The site at issue on the Bacillaceae flagellar motor switch protein FliG poses a problem of mixed chemistry. Its helices and strands present aromatic and aliphatic side chains alongside acidic ones, so a binder has to contend with both greasy surface and charges that are costly to strip of water. The binder here is a 120-residue nanobody (VHH). Every structure and binding outcome below is computed, and none is measured.

Target sequence: MKIFLCGSNQLSTFDRAEIKSFLHEYAHKHEIHILCYKTIESEVLRFFVENEHLASHLFIYTIQPLHTFTEEFQKVVSFLYEQGAYIRSFDHENAAIYRSIYVSFVKQIVEDMDLVICFYNGDKHTAIIPIDIAKEIQKDAIIYDLPGTQATKANETFEQKLRM

Starting nanobody: QVQLQESGGGLVQAGGSLRLSCAASGSISDIFAMGWYRQAPGKEREQVAGIFSGGRTAYADSVKGRFTISRDNDTVYLQMNSLKPEDTAVYYCAAIAQSSDDPRSWRIYWGQGTQVTVSS

Backbone model:
Amino acid sequence: MKIFLCGSNQLSTFDRAEIKSFLHEYAHKHEIHILCYKTIESEVLRFFVENEHLASHLFIYTIQPLHTFTEEFQKVVSFLYEQGAYIRSFDHENAAIYRSIYVSFVKQIVEDMDLVICFYNGDKHTAIIPIDIAKEIQKDAIIYDLPGTQATKANETFEQKLRM
Amino acid sequence: QVQLQESGGGLVQAGGSLRLSCAASGSISDIFAMGWYRQAPGKEREQVAGIFSGGRTAYADSVKGRFTISRDNDTVYLQMNSLKPEDTAVYYCAAIAQSSDDPRSWRIYWGQGTQVTVSS
Repeated sequence: MKIFLCGSNQLSTFDRAEIKSFLHEYAHKHEIHILCYKTIESEVLRFFVENEHLASHLFIYTIQPLHTFTEEFQKVVSFLYEQGAYIRSFDHENAAIYRSIYVSFVKQIVEDMDLVICFYNGDKHTAIIPIDIAKEIQKDAIIYDLPGTQATKANETFEQKLRM
Repeated sequence: QVQLQESGGGLVQAGGSLRLSCAASGSISDIFAMGWYRQAPGKEREQVAGIFSGGRTAYADSVKGRFTISRDNDTVYLQMNSLKPEDTAVYYCAAIAQSSDDPRSWRIYWGQGTQVTVSS
């Protein structure tokens, strides 16, 4: 099954553990599609770095060209690509990513998906935009409830390095 | 093909409880998830609860702590406690499954729905 994962971008330790546990159970059976823009991508990428034998199940999307990301993000994606992951950049070169642009790229991805899963902790309603898009185009979608949001030094450092 | 049959709906007083059941039958090769959706008059269908094949669960915010989803083989249950008039809706069972008749495609299957009415 082709599954698009999205959700809250500020993840607690418990939220990360839940996503990791989900991926341990399902990533070997399915395609995991992730748009690296203000979502759960840091935990998803970490999981596949730690489980590189599953990399061929990972499909990575970026709105802007890969070279616009931090050096560390580029190294992570390059490593995963070498392990068999797929990458697609939409190469949007404008400095600003307006909501309408974000929505258009999410829609392009979701049109090819079997299922959308949103890992949501209640922090920001913008995290469920892909669920609304899935409903509009009649794609199946699930909201997966996360335990809650907290900021940690590890989360902040990792997000800053990925510039999400 | 895959067929879903709901049961357990009805009329209940506010604060009461109901247990919904849904049995999946037919040519089933794999079930990714089962769940419950509801539709009140004049509203869009909304997710209530879901359970993945590994036993992970998800709930709508409006039902957390009151509703419990569980699964036994190809049957899913929804225990609804502390019912409110706002819970009045048609409840639909759903399954994301792969049929043995078409092993290359995944589909969502829907039950016919069961009415739940909560009186004040």

Numbering runs sequentially along each chain and follows no antibody scheme. Each mutant is made from the parent sequence, meaning the best design so far. The first parent is the starting nanobody, which cannot be placed reliably on the target.

## Mutant 1: position 106

In comparison to the parent sequence, the binder carrying W to F at position 106 shows a predicted loss of affinity. The edit shrinks a CDR3 aromatic side chain and removes its hydrogen-bond donor. Neither version has a dependable pose, so contacts cannot explain the loss. W106 stays.

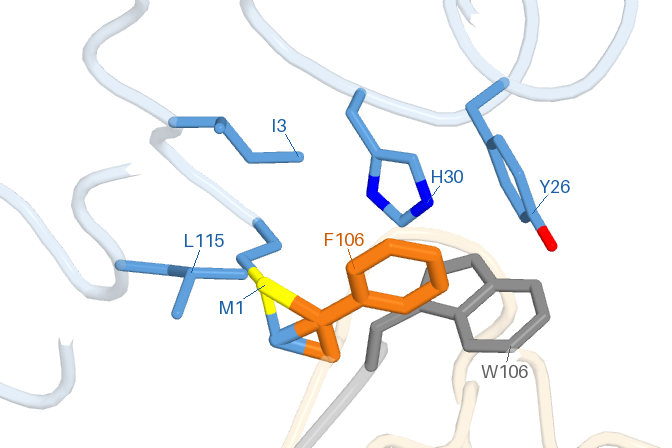
W to F at position 106, with the parent laid onto the mutant's pose, the old side chain in gray, the new in orange, and target M1, I3, Y26, H30 and L115 in blue. Each close-up shows one of several predicted models, with close polar atoms joined by dashes; a bond that most other predictions lack is treated as absent in the text.

## Mutant 2: positions 53, 56 and 108

Grafting S to E at position 53, R to K at position 56 and I to L at position 108 onto the parent sequence loosens its predicted grip. CDR2 gains an acid and trades one base for another, while a CDR3 side chain changes its branching. The pose remains uncertain, no single edit can be blamed, and all are dropped.

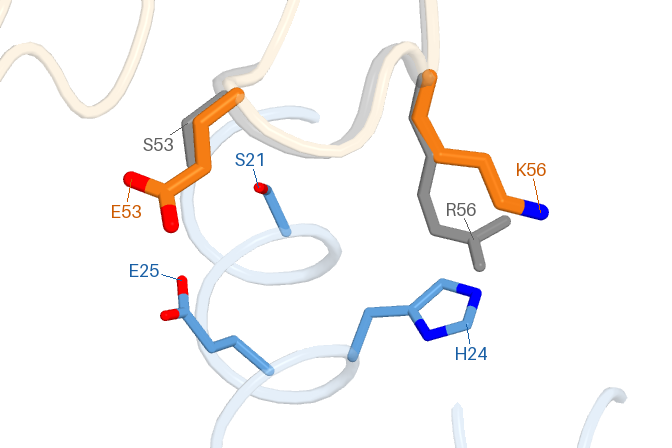
R to K at position 56 and S to E at position 53, with the parent laid onto the mutant's pose, beside target S21, H24 and E25.

## Mutant 3: positions 32, 54 and 96

This binder carries F to M at position 32, G to S at position 54 and I to D at position 96, and it underperforms the parent sequence in modelled binding. CDR1 loses a ring, CDR2 loses a flexible glycine, and CDR3 swaps a hydrophobic residue for a charge. Without a trustworthy complex the cause stays open. The parent is unchanged.

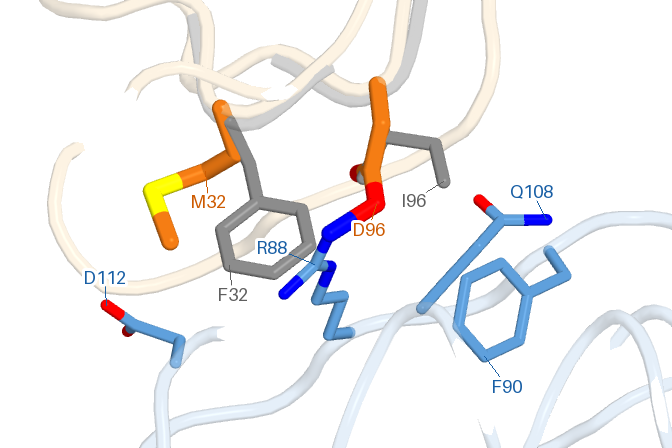
F to M at position 32 and I to D at position 96, with the parent laid onto the mutant's pose, beside target R88, F90, Q108 and D112.

## Mutant 4: position 54

The effect of G to S at position 54 alone is probably a reduction in predicted target engagement. Serine permits fewer backbone conformations than glycine, which could matter in CDR2, but there are no reliable contacts to test that idea. G54 is retained.

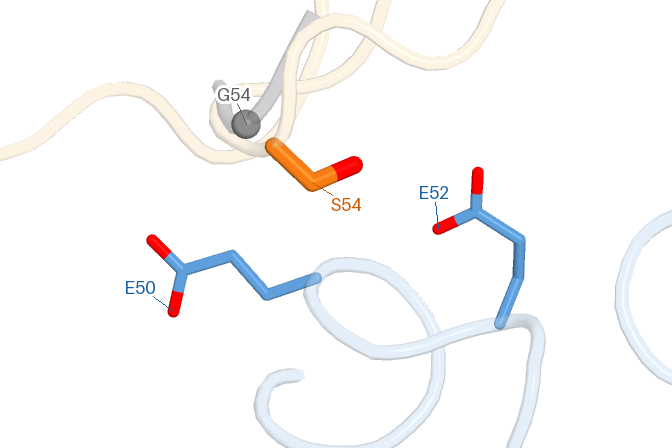
G to S at position 54, with the parent laid onto the mutant's pose, beside target E50 and E52.

## Mutant 5: position 103

Predicted binding by the mutant with P to T at position 103 surpasses that of the parent sequence. The nanobody now takes a defined pose, yet its T103 makes no lasting contact with the target. The benefit is presumably indirect: removing the proline ring may let CDR3 adopt a more suitable shape. This mutant becomes the parent sequence.

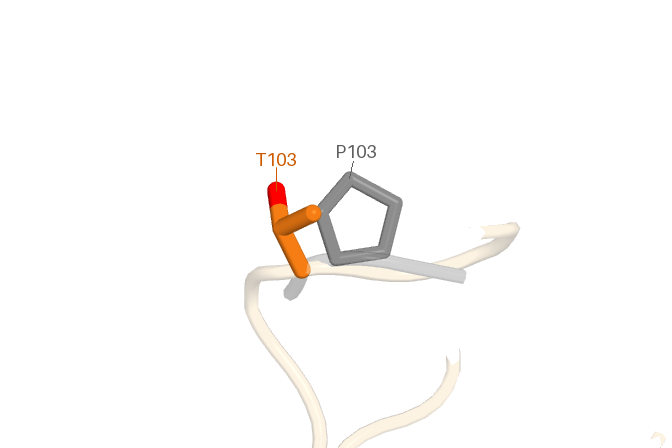
P to T at position 103, with no target residue near enough to draw.

## Mutant 6: positions 30, 32 and 108

Compared with the parent sequence, the binder carrying D to S at position 30, F to L at position 32 and I to R at position 108 shows a large loss of predicted affinity. In the parent's CDR1, D30 forms a salt bridge with target K29, and F32 nestles among target M1, I3, Y26, H30, L115 and I117. Binder I108 rests against target D140.

The edits remove the bridging charge and the ring and add a long cation, and the defined pose disappears. Any of them could be responsible, and none is kept.

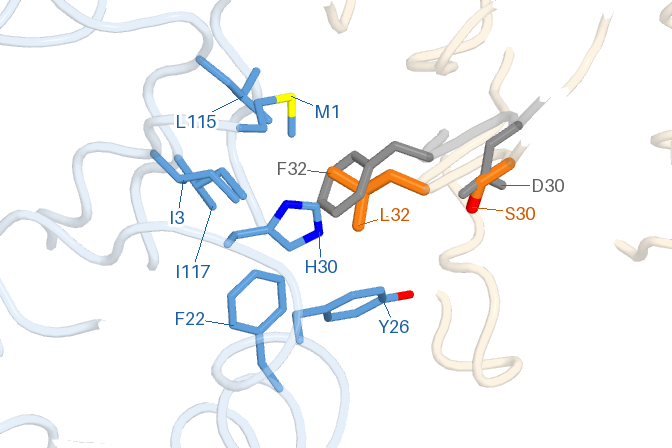
F to L at position 32 and D to S at position 30, with target M1, I3, F22, Y26, H30, L115 and I117.

## Mutant 7: position 59

Introducing Y to L at position 59 loosens the parent sequence's modelled hold on the target. Binder Y59, in CDR2, only grazes target D145, yet the leucine mutant has no settled pose. So light a contact hardly explains the result, though the tyrosine may support the nanobody's own structure. Y59 stays.

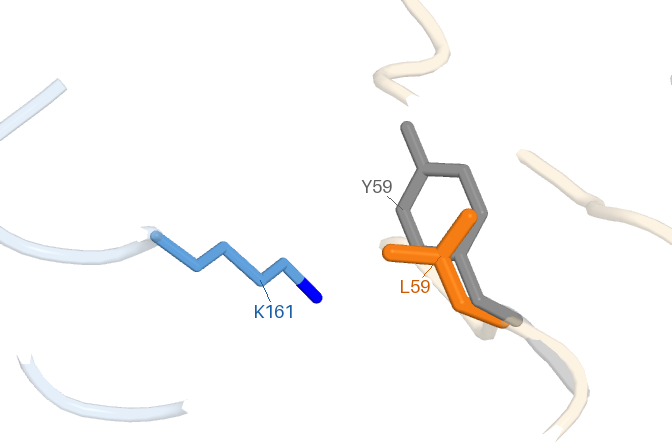
Y to L at position 59, with target K161.

## Mutant 8: position 96

With I to V at position 96, the binder falls far short of the parent sequence in predicted binding. Binder I96, in CDR3, lies against target M1, L115 and I142. Valine keeps the branching but is a carbon shorter, and the mutant can no longer be placed with confidence. This suggests that the hydrophobic patch needs the full reach of isoleucine, which is retained.

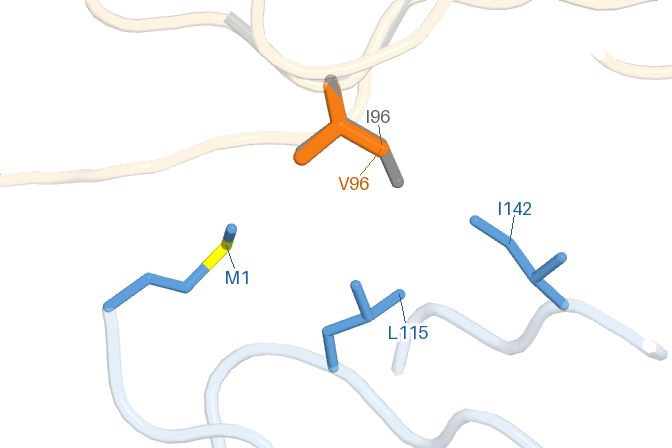
I to V at position 96, with the mutant laid onto the parent's pose, beside target M1, L115 and I142.

## Mutant 9: position 32

The effect of F to H at position 32 is a sharp reduction in computed target engagement. Binder F32 occupies the largely nonpolar pocket of target M1, I3, Y26, H30, L115 and I117, whereas histidine yields no reliable pose. Its smaller, polar ring probably fills the space less well and costs more to remove from water. The edit is discarded.

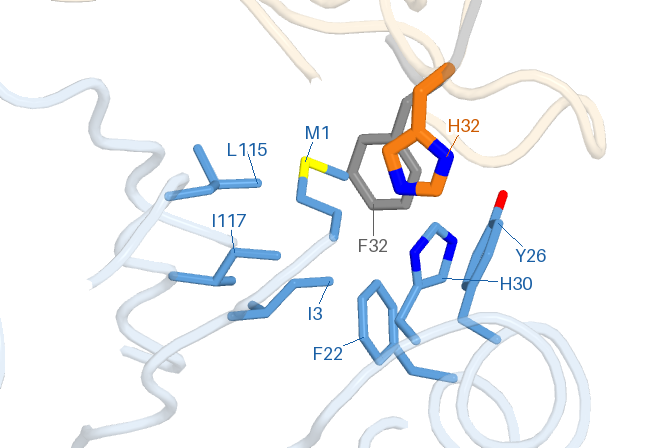
F to H at position 32, with the mutant laid onto the parent's pose, beside target M1, I3, F22, Y26, H30, L115 and I117.

## Mutant 10: position 32

Predicted binding by the mutant with F to Y at position 32 trails far behind that of the parent sequence. Tyrosine adds only a hydroxyl to the ring in that pocket, yet the pose is again lost. The pocket may lack either room or a hydrogen-bond partner for it. Together with the histidine result, this suggests that aromatic character alone is insufficient. F32 stays.

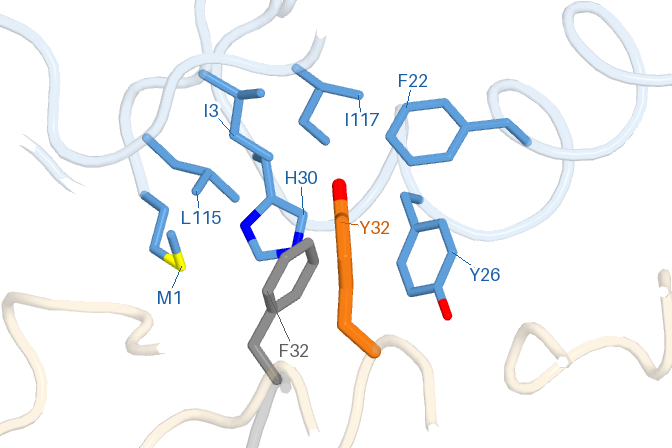
F to Y at position 32, with target M1, I3, F22, Y26, H30, L115 and I117.

## Mutant 11: position 56

In comparison to the parent sequence, the binder carrying R to H at position 56 shows a large gain in predicted affinity. Binder R56, in CDR2, forms salt bridges with target E18 and E25, hydrogen-bonds to the side chain and backbone of target S21, and leans on S21 and F22.

H56 gives up the salt bridges and the backbone bond but still hydrogen-bonds to target S21. It adds a hydrogen bond to target Y26, which loses its bond to binder S53, and it fits against target F22, E25, Y26 and Y144. A compact polar ring among these aromatics appears to be worth more than salt bridges that must compete with water. This mutant becomes the parent sequence.

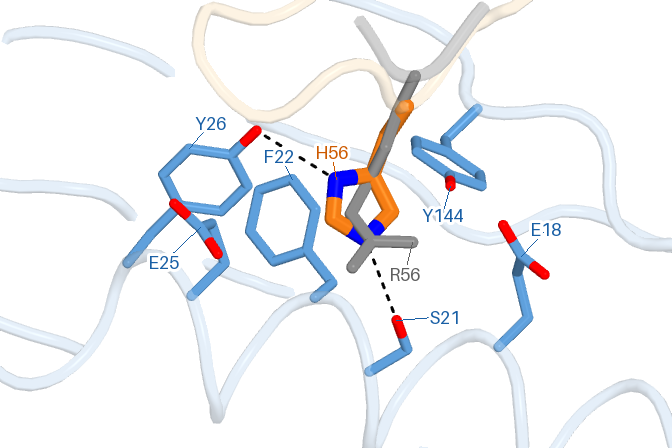
R to H at position 56, with target E18, S21, F22, E25, Y26 and Y144.

## Mutant 12: positions 52, 55 and 59

Grafting F to P at position 52, G to N at position 55 and Y to L at position 59 onto the parent sequence greatly weakens its predicted grip. In the parent's CDR2, F52 presses against target F22, Y26, I142 and Y144, G55 brushes target Y26, and the Y59 backbone hydrogen-bonds to target D145.

The mutant has no credible pose. Proline is a plausible cause, since it removes a well-packed aromatic ring and constrains the backbone. However, it is not tested alone, and L59 is already unfavorable in mutant 7. All three edits are dropped.

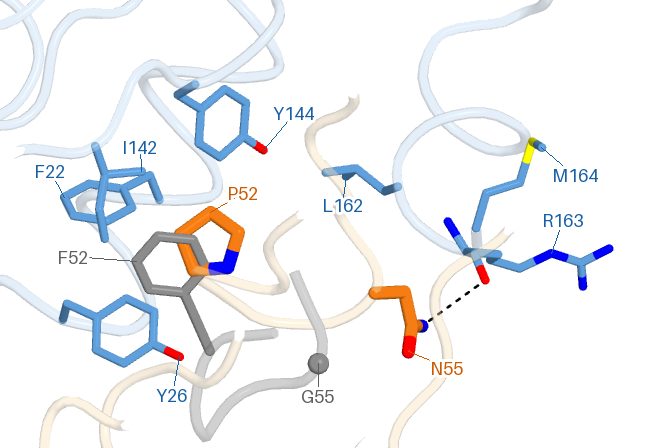
F to P at position 52 and G to N at position 55, with target residues including F22, Y26, I142 and Y144.

## Mutant 13: position 56

Carrying H to Q at position 56, the binder underperforms the parent sequence by a wide margin in modelled binding. Glutamine preserves the hydrogen bond to target Y26 and the packing against Y26 and Y144. It loses the bond to target S21 and the contacts with F22 and E25, and a new contact between binder I96 and target I142 does not compensate. Both flexible side chains, arginine and glutamine, fare worse than histidine, which points to the value of its rigid ring. H56 stays.

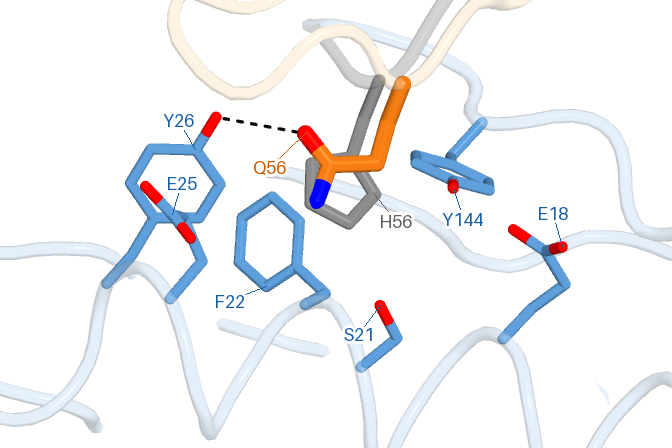
H to Q at position 56, with target E18, S21, F22, E25, Y26 and Y144.

## Mutant 14: position 57

The effect of T to N at position 57 is a steep drop in predicted target engagement. Binder T57 makes only glancing contact with target Y144 and D145, which does not account for the mutant's loss of a defined pose. The beta-branched threonine may help hold CDR2 in shape next to H56. The parent is unchanged.

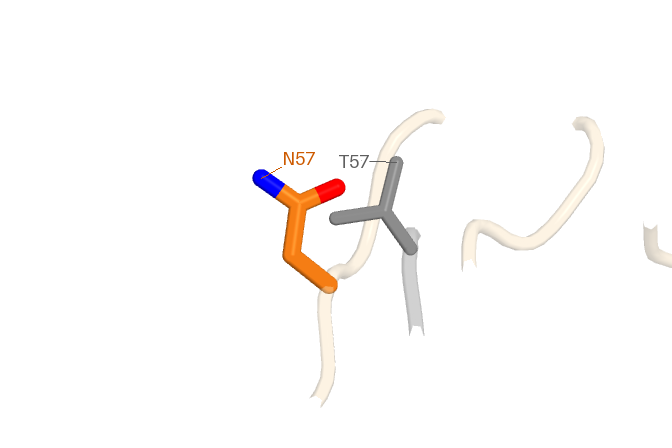
T to N at position 57, with no target residue near enough to draw.

## Mutant 15: positions 33, 98 and 108

Predicted binding by the mutant with A to I at position 33, Q to R at position 98 and I to T at position 108 far surpasses that of the parent sequence. In CDR1, A33 scarcely reaches target I142, while I33 packs against it. In CDR3, T108 hydrogen-bonds to target D140, where I108 offers only a nonpolar surface to the acid. Binder I96 also gains contact with D140, and neither Q98 nor R98 engages the target steadily.

Fuller hydrophobic packing and a polar partner for the aspartate are both reasonable explanations, but no edit is isolated. All three are carried forward.

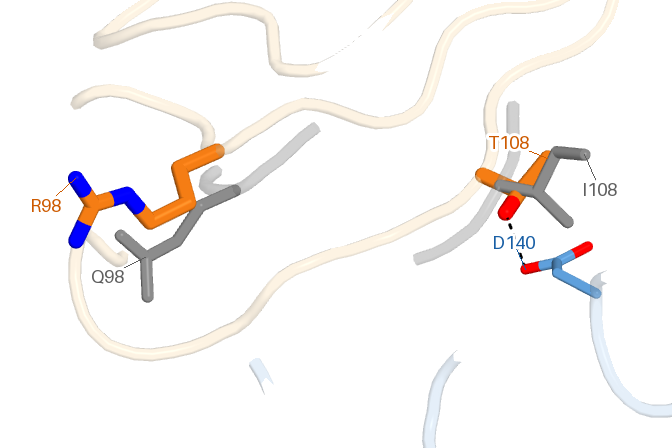
I to T at position 108 and Q to R at position 98, with target D140.

## What the target wants

Mutant 15 is the best design overall, with a confidently modelled interface and far better predicted binding than the start. It carries A to I at position 33, R to H at position 56, Q to R at position 98, P to T at position 103 and I to T at position 108.

Final nanobody: QVQLQESGGGLVQAGGSLRLSCAASGSISDIFIMGWYRQAPGKEREQVAGIFSGGHTAYADSVKGRFTISRDNDTVYLQMNSLKPEDTAVYYCAAIARSSDDTRSWRTYWGQGTQVTVSS

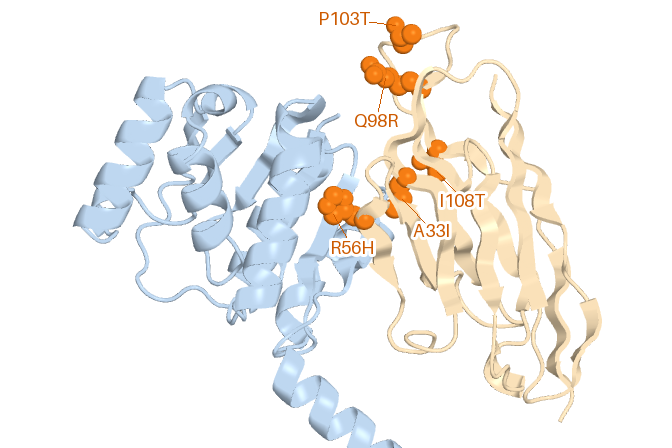
The whole final complex, with the target in pale blue, the binder in pale orange and the side chains that differ from the start as orange spheres.

The predictions favor a closely fitted hydrophobic core. Binder F32 fills the pocket around target I3, L115 and I117, and binder F52 covers target F22, Y26, I117, I142 and Y144. Around them, binder I33 meets target I142, I96 meets target M1 and L115, and W106 meets target M1 and H30.

At the edges, they favor well-placed polar groups, most clearly a histidine at position 56 that both packs and hydrogen-bonds with target S21 and Y26. Binder T108 bonds to target D140 and the G54 backbone to target Y26, while the Y59 backbone and a salt bridge from framework K64 engage target D145. Framework Q47 bonds to the backbone of target I143, although neither framework position is varied.

The predictions argue against polar rings at position 32, a shorter side chain at 96, a smaller ring at 106, arginine or glutamine at 56, and proline at 103. They also favor keeping binder T57, Y59 and probably G54, which may matter more for the nanobody's own shape than for side-chain contact with the target.